# A nanobody against a bacterial methyltransferase

A surface that mixes greasy and charged side chains poses a chemical problem: a binder must cover the nonpolar groups without stranding the charges away from water. The site studied here, on a methyltransferase from a Gammaproteobacteria bacterium, was such a surface, built mainly from helices and loops.

Target sequence: MDSIFKSSMVALKPGGIFGVVEHRANPGTDLEAMKSSGYVTEAHAIEVALKNGFELVAKSEINANSKDTKDHPKGVWTLPPRLRLDDVDREKYESIGESDRMTLLFRKPL

Starting nanobody (VHH): QVQLVETGGGLVQPGGSLRLSCTASGFTFSKKDMTWYRQAPGKQRELVAVILSDDGRTNYTDSVRGRFTISRDNTKNMVYLQMNSLKPEDTAVYYCNVSYSGSWGQGTQVTVSS

Predicted structure:
Amino acid sequence: MDSIFKSSMVALKPGGIFGVVEHRANPGTDLEAMKSSGYVTEAHAIEVALKNGFELVAKSEINANSKDTKDHPKGVWTLPPRLRLDDVDREKYESIGESDRMTLLFRKPL
Amino acid sequence: QVQLVETGGGLVQPGGSLRLSCTASGFTFSKKDMTWYRQAPGKQRELVAVILSDDGRTNYTDSVRGRFTISRDNTKNMVYLQMNSLKPEDTAVYYCNVSYSGSWGQGTQVTVSS
């Protein structure tokens, strides 16, 4: 995540816009749990963006999924489209659908 | 052991103000980013505000931007949330948190009602 923000800061003109869609962890999820599960907290994404000089402009719930409990055996990859557990509880994971995602819009300052 | 104690909640009328306080211990406070979350009845906890440890940069969820102010006092190991122009939809239990921690305090109830 940090490298993407660094690269975007170099590539964007002042006032440039950068959108982020990420698998959203439950609030308070620690860094090791984020790494192992593939979910990222909104707080962490915003912290990294701010540290790289971006400002948060907007957020949207357009990619939200309230059915995602974020506690799956193979992390986010348990869910469609990956279904990493194959046939184990497949009906459960297909009914959840794709992960709950944050949608954030950042801007490089002028 | 991380410990977080929220205080300052209460009942206020719409348009009123409250200042929440959070006392933190069990970690090097000055080196950790701090957050405020809230949880309304029947809803999941949501991010309200972030304050960075390095230079005090802040960010806010859209619904509170311009009305709430997060701040910190590294000498007292405290983080604050000044809430102005309160609305009924701000009614929730408010929690502070330290980045990358799975620990929560009891929270402090804020109720905005006429």

Every structure and outcome described here was computed, and none was measured. Residues are numbered sequentially along each chain, rather than by an antibody convention.

In the starting model, the binder's CDR3 loop met target Leu31, Met34, His44 and Glu47. Its CDR2 loop lay along target Ile46, Glu47, Leu50, Lys51 and Leu56, while Asp33 in CDR1 formed a salt bridge with target Lys51. Each round altered the nanobody and compared the result with the incumbent, the best design up to that point.

## CDR3 between helix and loop

Round 1 introduced p.Ser99Ile, which was predicted to strengthen binding. Serine had hydrogen-bonded to target Glu47, whereas isoleucine packed against both Ala43 and Glu47. Binder Tyr100 picked up a hydrogen bond to Glu47, so the trade plausibly added nonpolar contact while leaving the acid a partner. This variant became the incumbent.

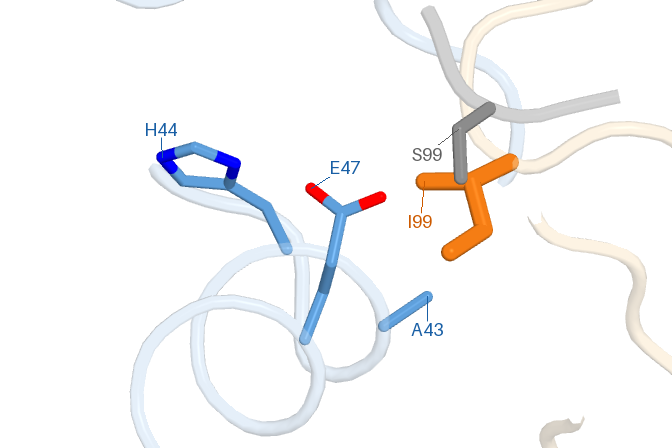
Substitution p.Ser99Ile beside target Ala43, His44 and Glu47, with the old side chain gray, the new one orange and target residues blue. In every panel, a dashed line is a polar contact in that particular model; only those that persist from model to model count as bonds in the text.

In round 2, p.Ser101Lys left the prediction essentially unchanged. Both side chains only grazed target Gly28, so the added charge apparently found no partner. Ser101 stayed.

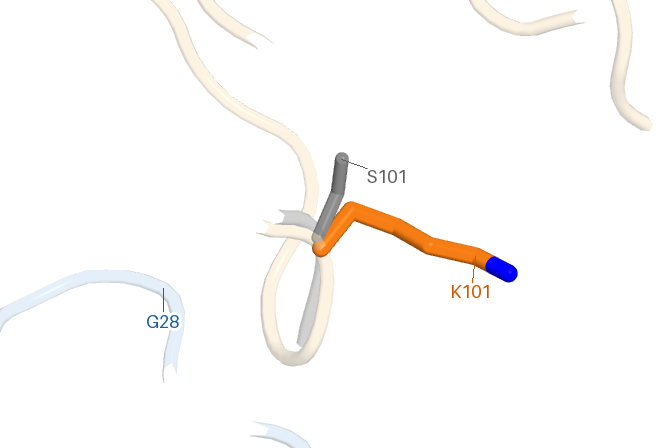
Substitution p.Ser101Lys near target Gly28.

## CDR2 and the nonpolar patch

With p.Arg57Ile, round 3 came out behind in the prediction. Arginine had hydrogen-bonded to the backbone of target Leu50, and isoleucine merely rested against that residue. Nonpolar contact seemed a poor substitute for the polar bond, and Arg57 was retained.

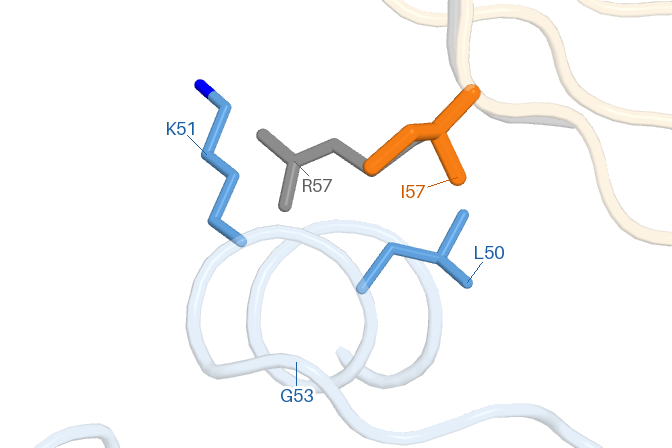
Substitution p.Arg57Ile with target Leu50, Lys51 and Gly53.

Round 4 tested p.Val50Asp and was far less likely to bind, by the model. Valine had lightly brushed target Ile46 and Leu50, but the variant could not be placed reliably on the target. A carboxylate probably paid heavily for shedding water in such greasy surroundings. Val50 remained.

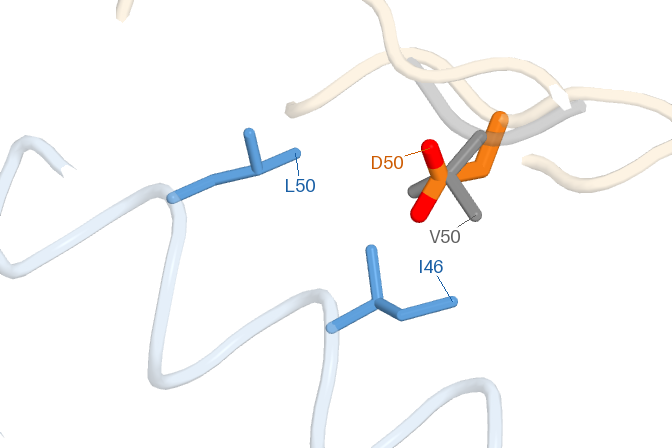
Substitution p.Val50Asp near target Ile46 and Leu50, with the variant laid onto the earlier design's pose.

Round 5 brought p.Asn59Tyr, and the modelled interaction held about level. Asparagine had touched target Ile46, Leu50 and Leu56, and tyrosine kept Ile46 and Leu56. The ring was accommodated without evident benefit, so the incumbent stood.

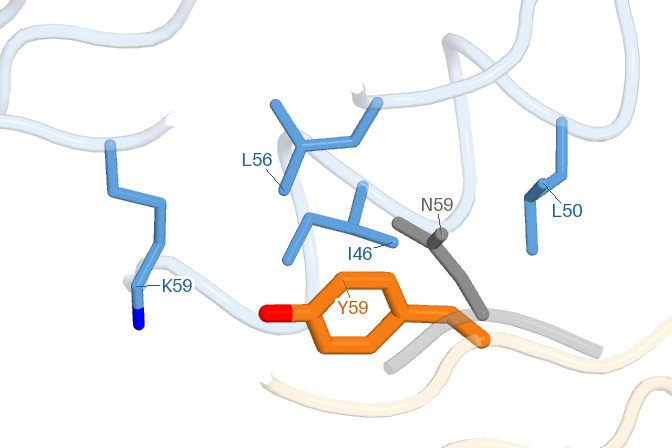
Substitution p.Asn59Tyr with target Ile46, Leu50, Leu56 and Lys59.

## The surroundings of target Glu47

In round 6, p.Thr35Arg/p.Gly102Asp was predicted to weaken binding sharply. Thr35 in CDR1 had just reached target Ala43, and Gly102 in CDR3 had shared a backbone hydrogen bond with target Gly28. The variant had no dependable binding arrangement and was dropped. Arginine may have crowded the interface, or the loop may have needed glycine's flexibility; the pair could not distinguish these causes.

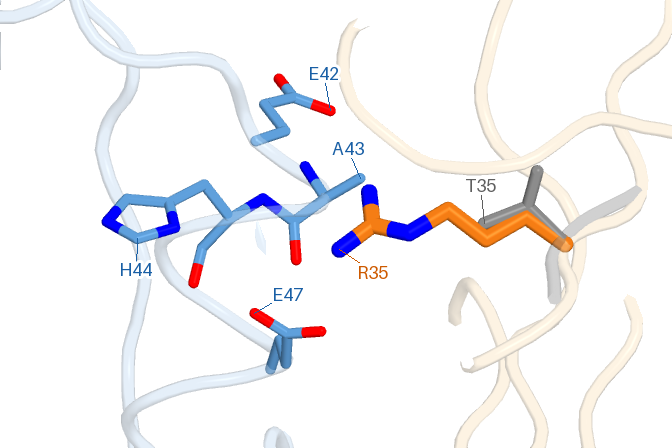
Substitution p.Thr35Arg near target Glu42, Ala43, His44 and Glu47, with the variant laid onto the earlier design's pose.

Round 7 combined p.Asp33Asn/p.Ile99Ser and came out far behind in the prediction. Asp33 had paired with target Lys51, despite lying close to the like charge of Glu47, and Ile99 had covered Ala43 and Glu47. The model could not settle on a complex, and neither substitution was kept. Because the starting design had docked with Ser99, the lost acid at position 33 probably contributed.

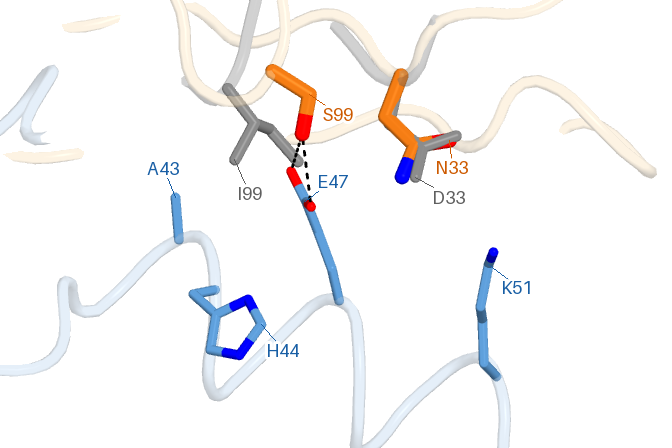
Substitutions p.Asp33Asn/p.Ile99Ser with target Ala43, His44, Glu47 and Lys51.

Round 8, p.Asp54Asn/p.Ile99Glu, was much less likely to bind, by the model. Asp54 in CDR2 had lacked steady target contact, whereas position 99 lay directly against target Glu47. Repulsion between glutamates could explain why no convincing complex emerged, although neither substitution was tested alone. The incumbent was unchanged.

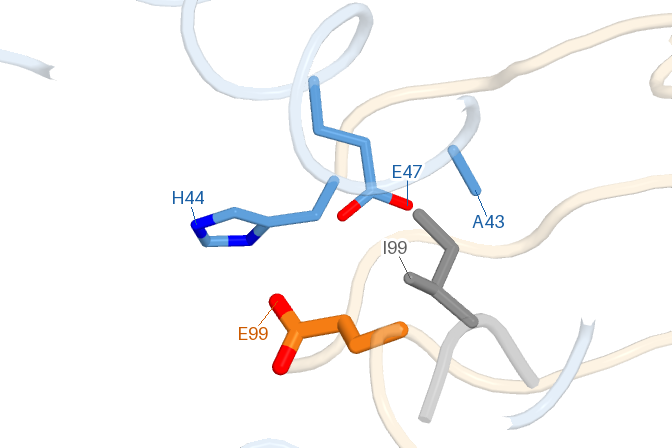
Substitution p.Ile99Glu with target Ala43, His44 and Glu47.

In round 9, p.Tyr100Arg made the modelled interaction stronger. Tyrosine had packed against target Asp30, Leu31, Met34, His44 and Glu47, hydrogen-bonding to the last two. Arginine preserved the packing on Leu31, Met34 and His44, formed a salt bridge with Glu47, and made a backbone-to-backbone hydrogen bond with Leu31. Its long carbon stem and charged tip seemed to suit this mixed surface, outweighing the nearby positive charge of target Lys51 and the loss of binder Gly102's backbone bond. Arg100 joined Ile99 in the incumbent.

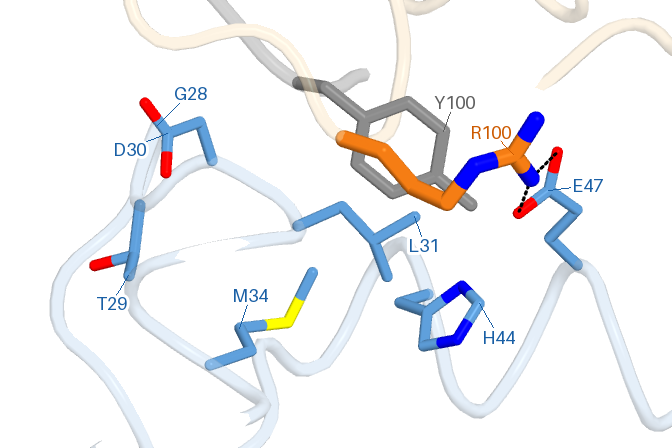
Substitution p.Tyr100Arg with target Gly28, Thr29, Asp30, Leu31, Met34, His44 and Glu47.

## The rim of CDR1 and CDR2

Round 10 paired p.Lys32Arg/p.Asp55Asn and came out ahead in the prediction. Neither position touched the target steadily before or after, so the contacts did not explain the gain. The pair removed a negative charge, which might have acted at a distance, but neither substitution could be credited alone. Both were carried forward.

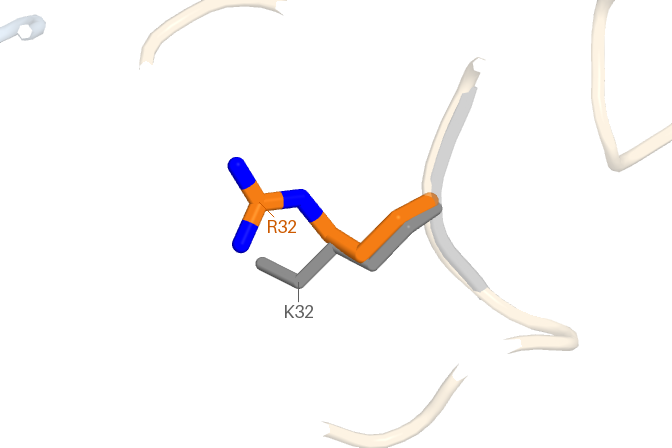
Substitution p.Lys32Arg, with no target residue close enough to be drawn.

## CDR2 and CDR3 along the target helix

With p.Leu52Phe/p.Arg100Lys in round 11, the modelled interaction became much weaker. Leu52 had nestled against target Glu47, Leu50 and Lys51, and Arg100 had supplied the salt bridge to Glu47. The variant found no reliable placement and was discarded. Phenylalanine may have been too bulky, or lysine may have lacked the reach and broad bonding tip of arginine.

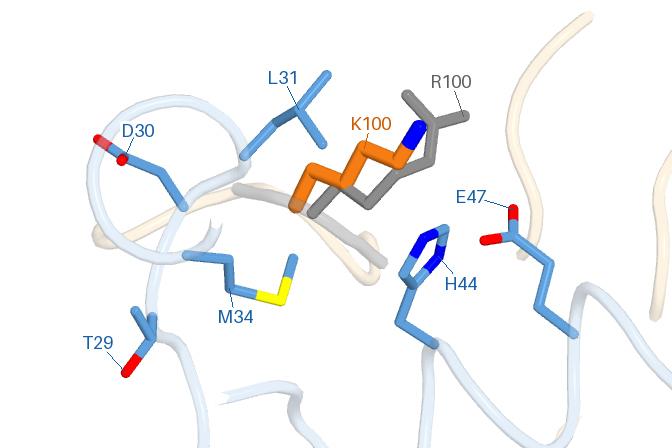
Substitution p.Arg100Lys near target Thr29, Asp30, Leu31, Met34, His44 and Glu47, with the variant laid onto the earlier design's pose.

Round 12 tried p.Arg57Ser, which was predicted to weaken binding. The hydrogen bond to the backbone of target Leu50 disappeared, and serine made no lasting contact. Taken with round 3, this suggested that the position needed both length and a hydrogen-bond donor. Arg57 stayed.

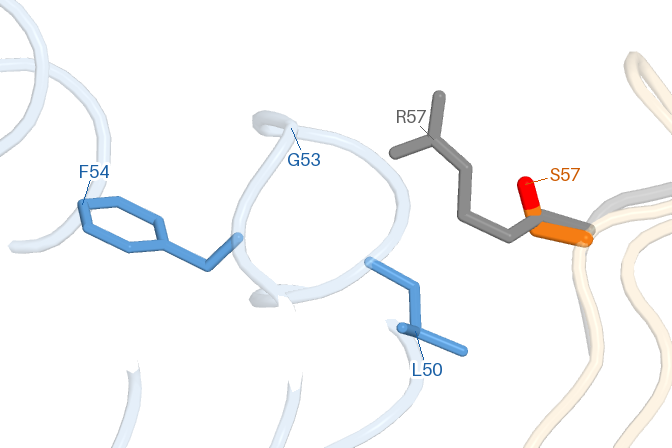
Substitution p.Arg57Ser with target Leu50, Gly53 and Phe54.

In round 13, p.Asn59Asp fell far behind in the prediction and was set aside. Asparagine had lain against target Ile46 and Leu56, while aspartate touched Leu50 and Leu56. The two side chains are nearly the same shape, and neutral tyrosine had been tolerated, so the likely cost was a charge pressed against a nonpolar patch.

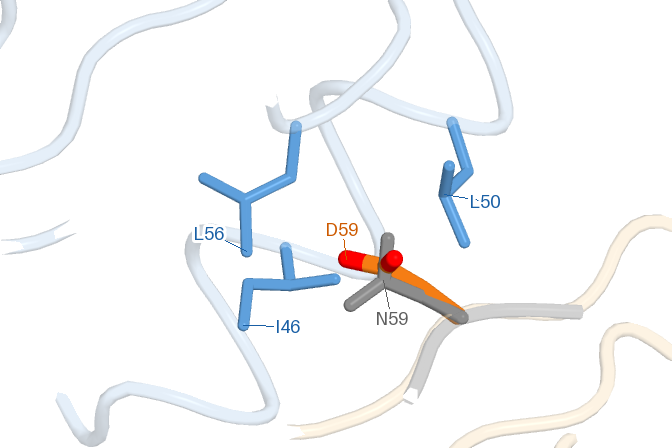
Substitution p.Asn59Asp with target Ile46, Leu50 and Leu56.

## CDR3 beside the target loop

Round 14 repeated p.Ser101Lys on the newer incumbent, with no appreciable change in predicted binding. Serine had skimmed target Gly28, Thr29 and Asp30. Lysine skimmed Gly28 and Asp30 without forming a salt bridge, and was not adopted.

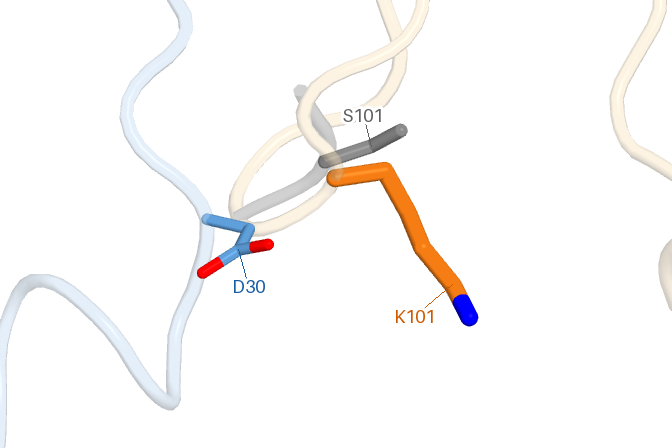
Substitution p.Ser101Lys near target Asp30.

Round 15 applied p.Ile99Ser/p.Arg100Tyr and was far less likely to bind, by the model. Ser99 exchanged packing on target Ala43, His44 and Glu47 for a hydrogen bond to Glu47. Tyr100 still covered Leu31, Met34 and His44 and hydrogen-bonded to His44, but the salt bridge and the backbone bond to Leu31 were gone. The incumbent stood.

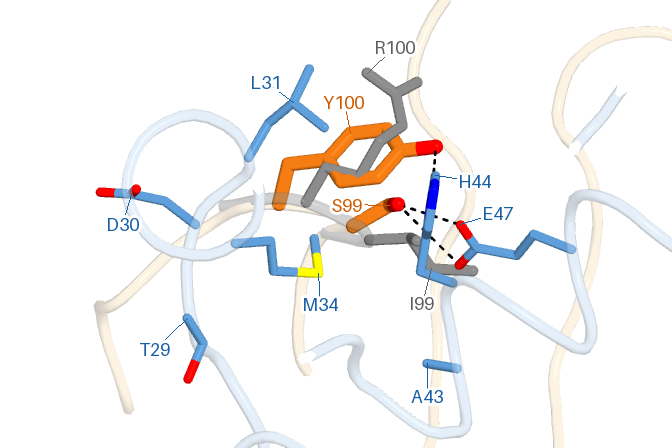
Substitutions p.Ile99Ser/p.Arg100Tyr with target Thr29, Asp30, Leu31, Met34, Ala43, His44 and Glu47.

In round 16, p.Arg100Tyr alone made the modelled interaction much weaker. Tyrosine packed broadly and hydrogen-bonded to target His44 and Glu47, yet this apparently could not replace arginine's salt bridge and backbone bond. Binder Arg45, Ile99 and Trp104 also lost some contact. Arg100 was kept.

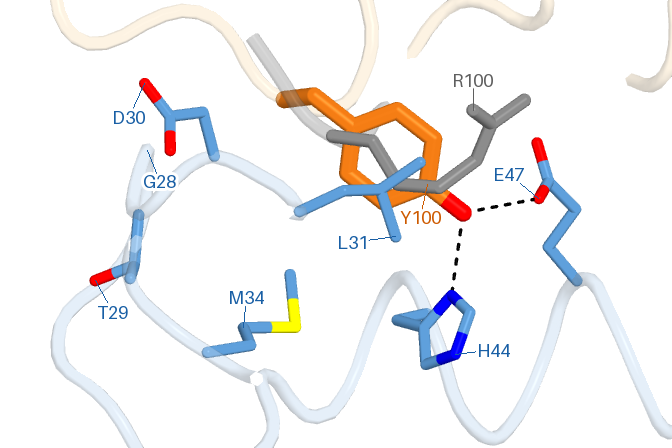
Substitution p.Arg100Tyr with target Gly28, Thr29, Asp30, Leu31, Met34, His44 and Glu47.

## What this target wants from a binder

The best design was that of round 10, carrying p.Lys32Arg/p.Asp55Asn/p.Ser99Ile/p.Tyr100Arg. It came out far ahead of the starting nanobody in the prediction, with a confidently modelled interface.

Final sequence: QVQLVETGGGLVQPGGSLRLSCTASGFTFSKRDMTWYRQAPGKQRELVAVILSDNGRTNYTDSVRGRFTISRDNTKNMVYLQMNSLKPEDTAVYYCNVIRSGSWGQGTQVTVSS

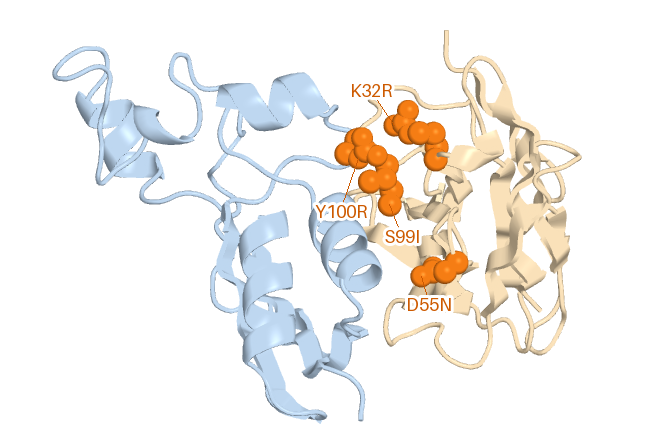
The whole final complex, with the target pale blue, the binder pale orange and the side chains that differ from the start shown as orange spheres.

The predictions favored nonpolar isoleucine at binder position 99, against target Ala43, His44 and Glu47, and arginine at 100, lying across Leu31, Met34 and His44 and pairing with Glu47. They also favored a long hydrogen-bond donor at 57 for the backbone of target Leu50 and, less directly, an acid at 33 for Lys51. Binder Leu52 and the framework residues Tyr37, Arg45, Leu47 and Trp104 supplied further packing, although none was varied alone. Arg32 and Asn55 helped as a pair, and position 101 accepted serine or lysine.

The predictions most clearly disfavored acids at binder positions 50 and 59, where uncharged side chains suited the patch formed by target Ile46, Leu50 and Leu56. Paired substitutions gave more tentative warnings against an acid at 99 or 102, added bulk at 35 or 52, and lysine at 100.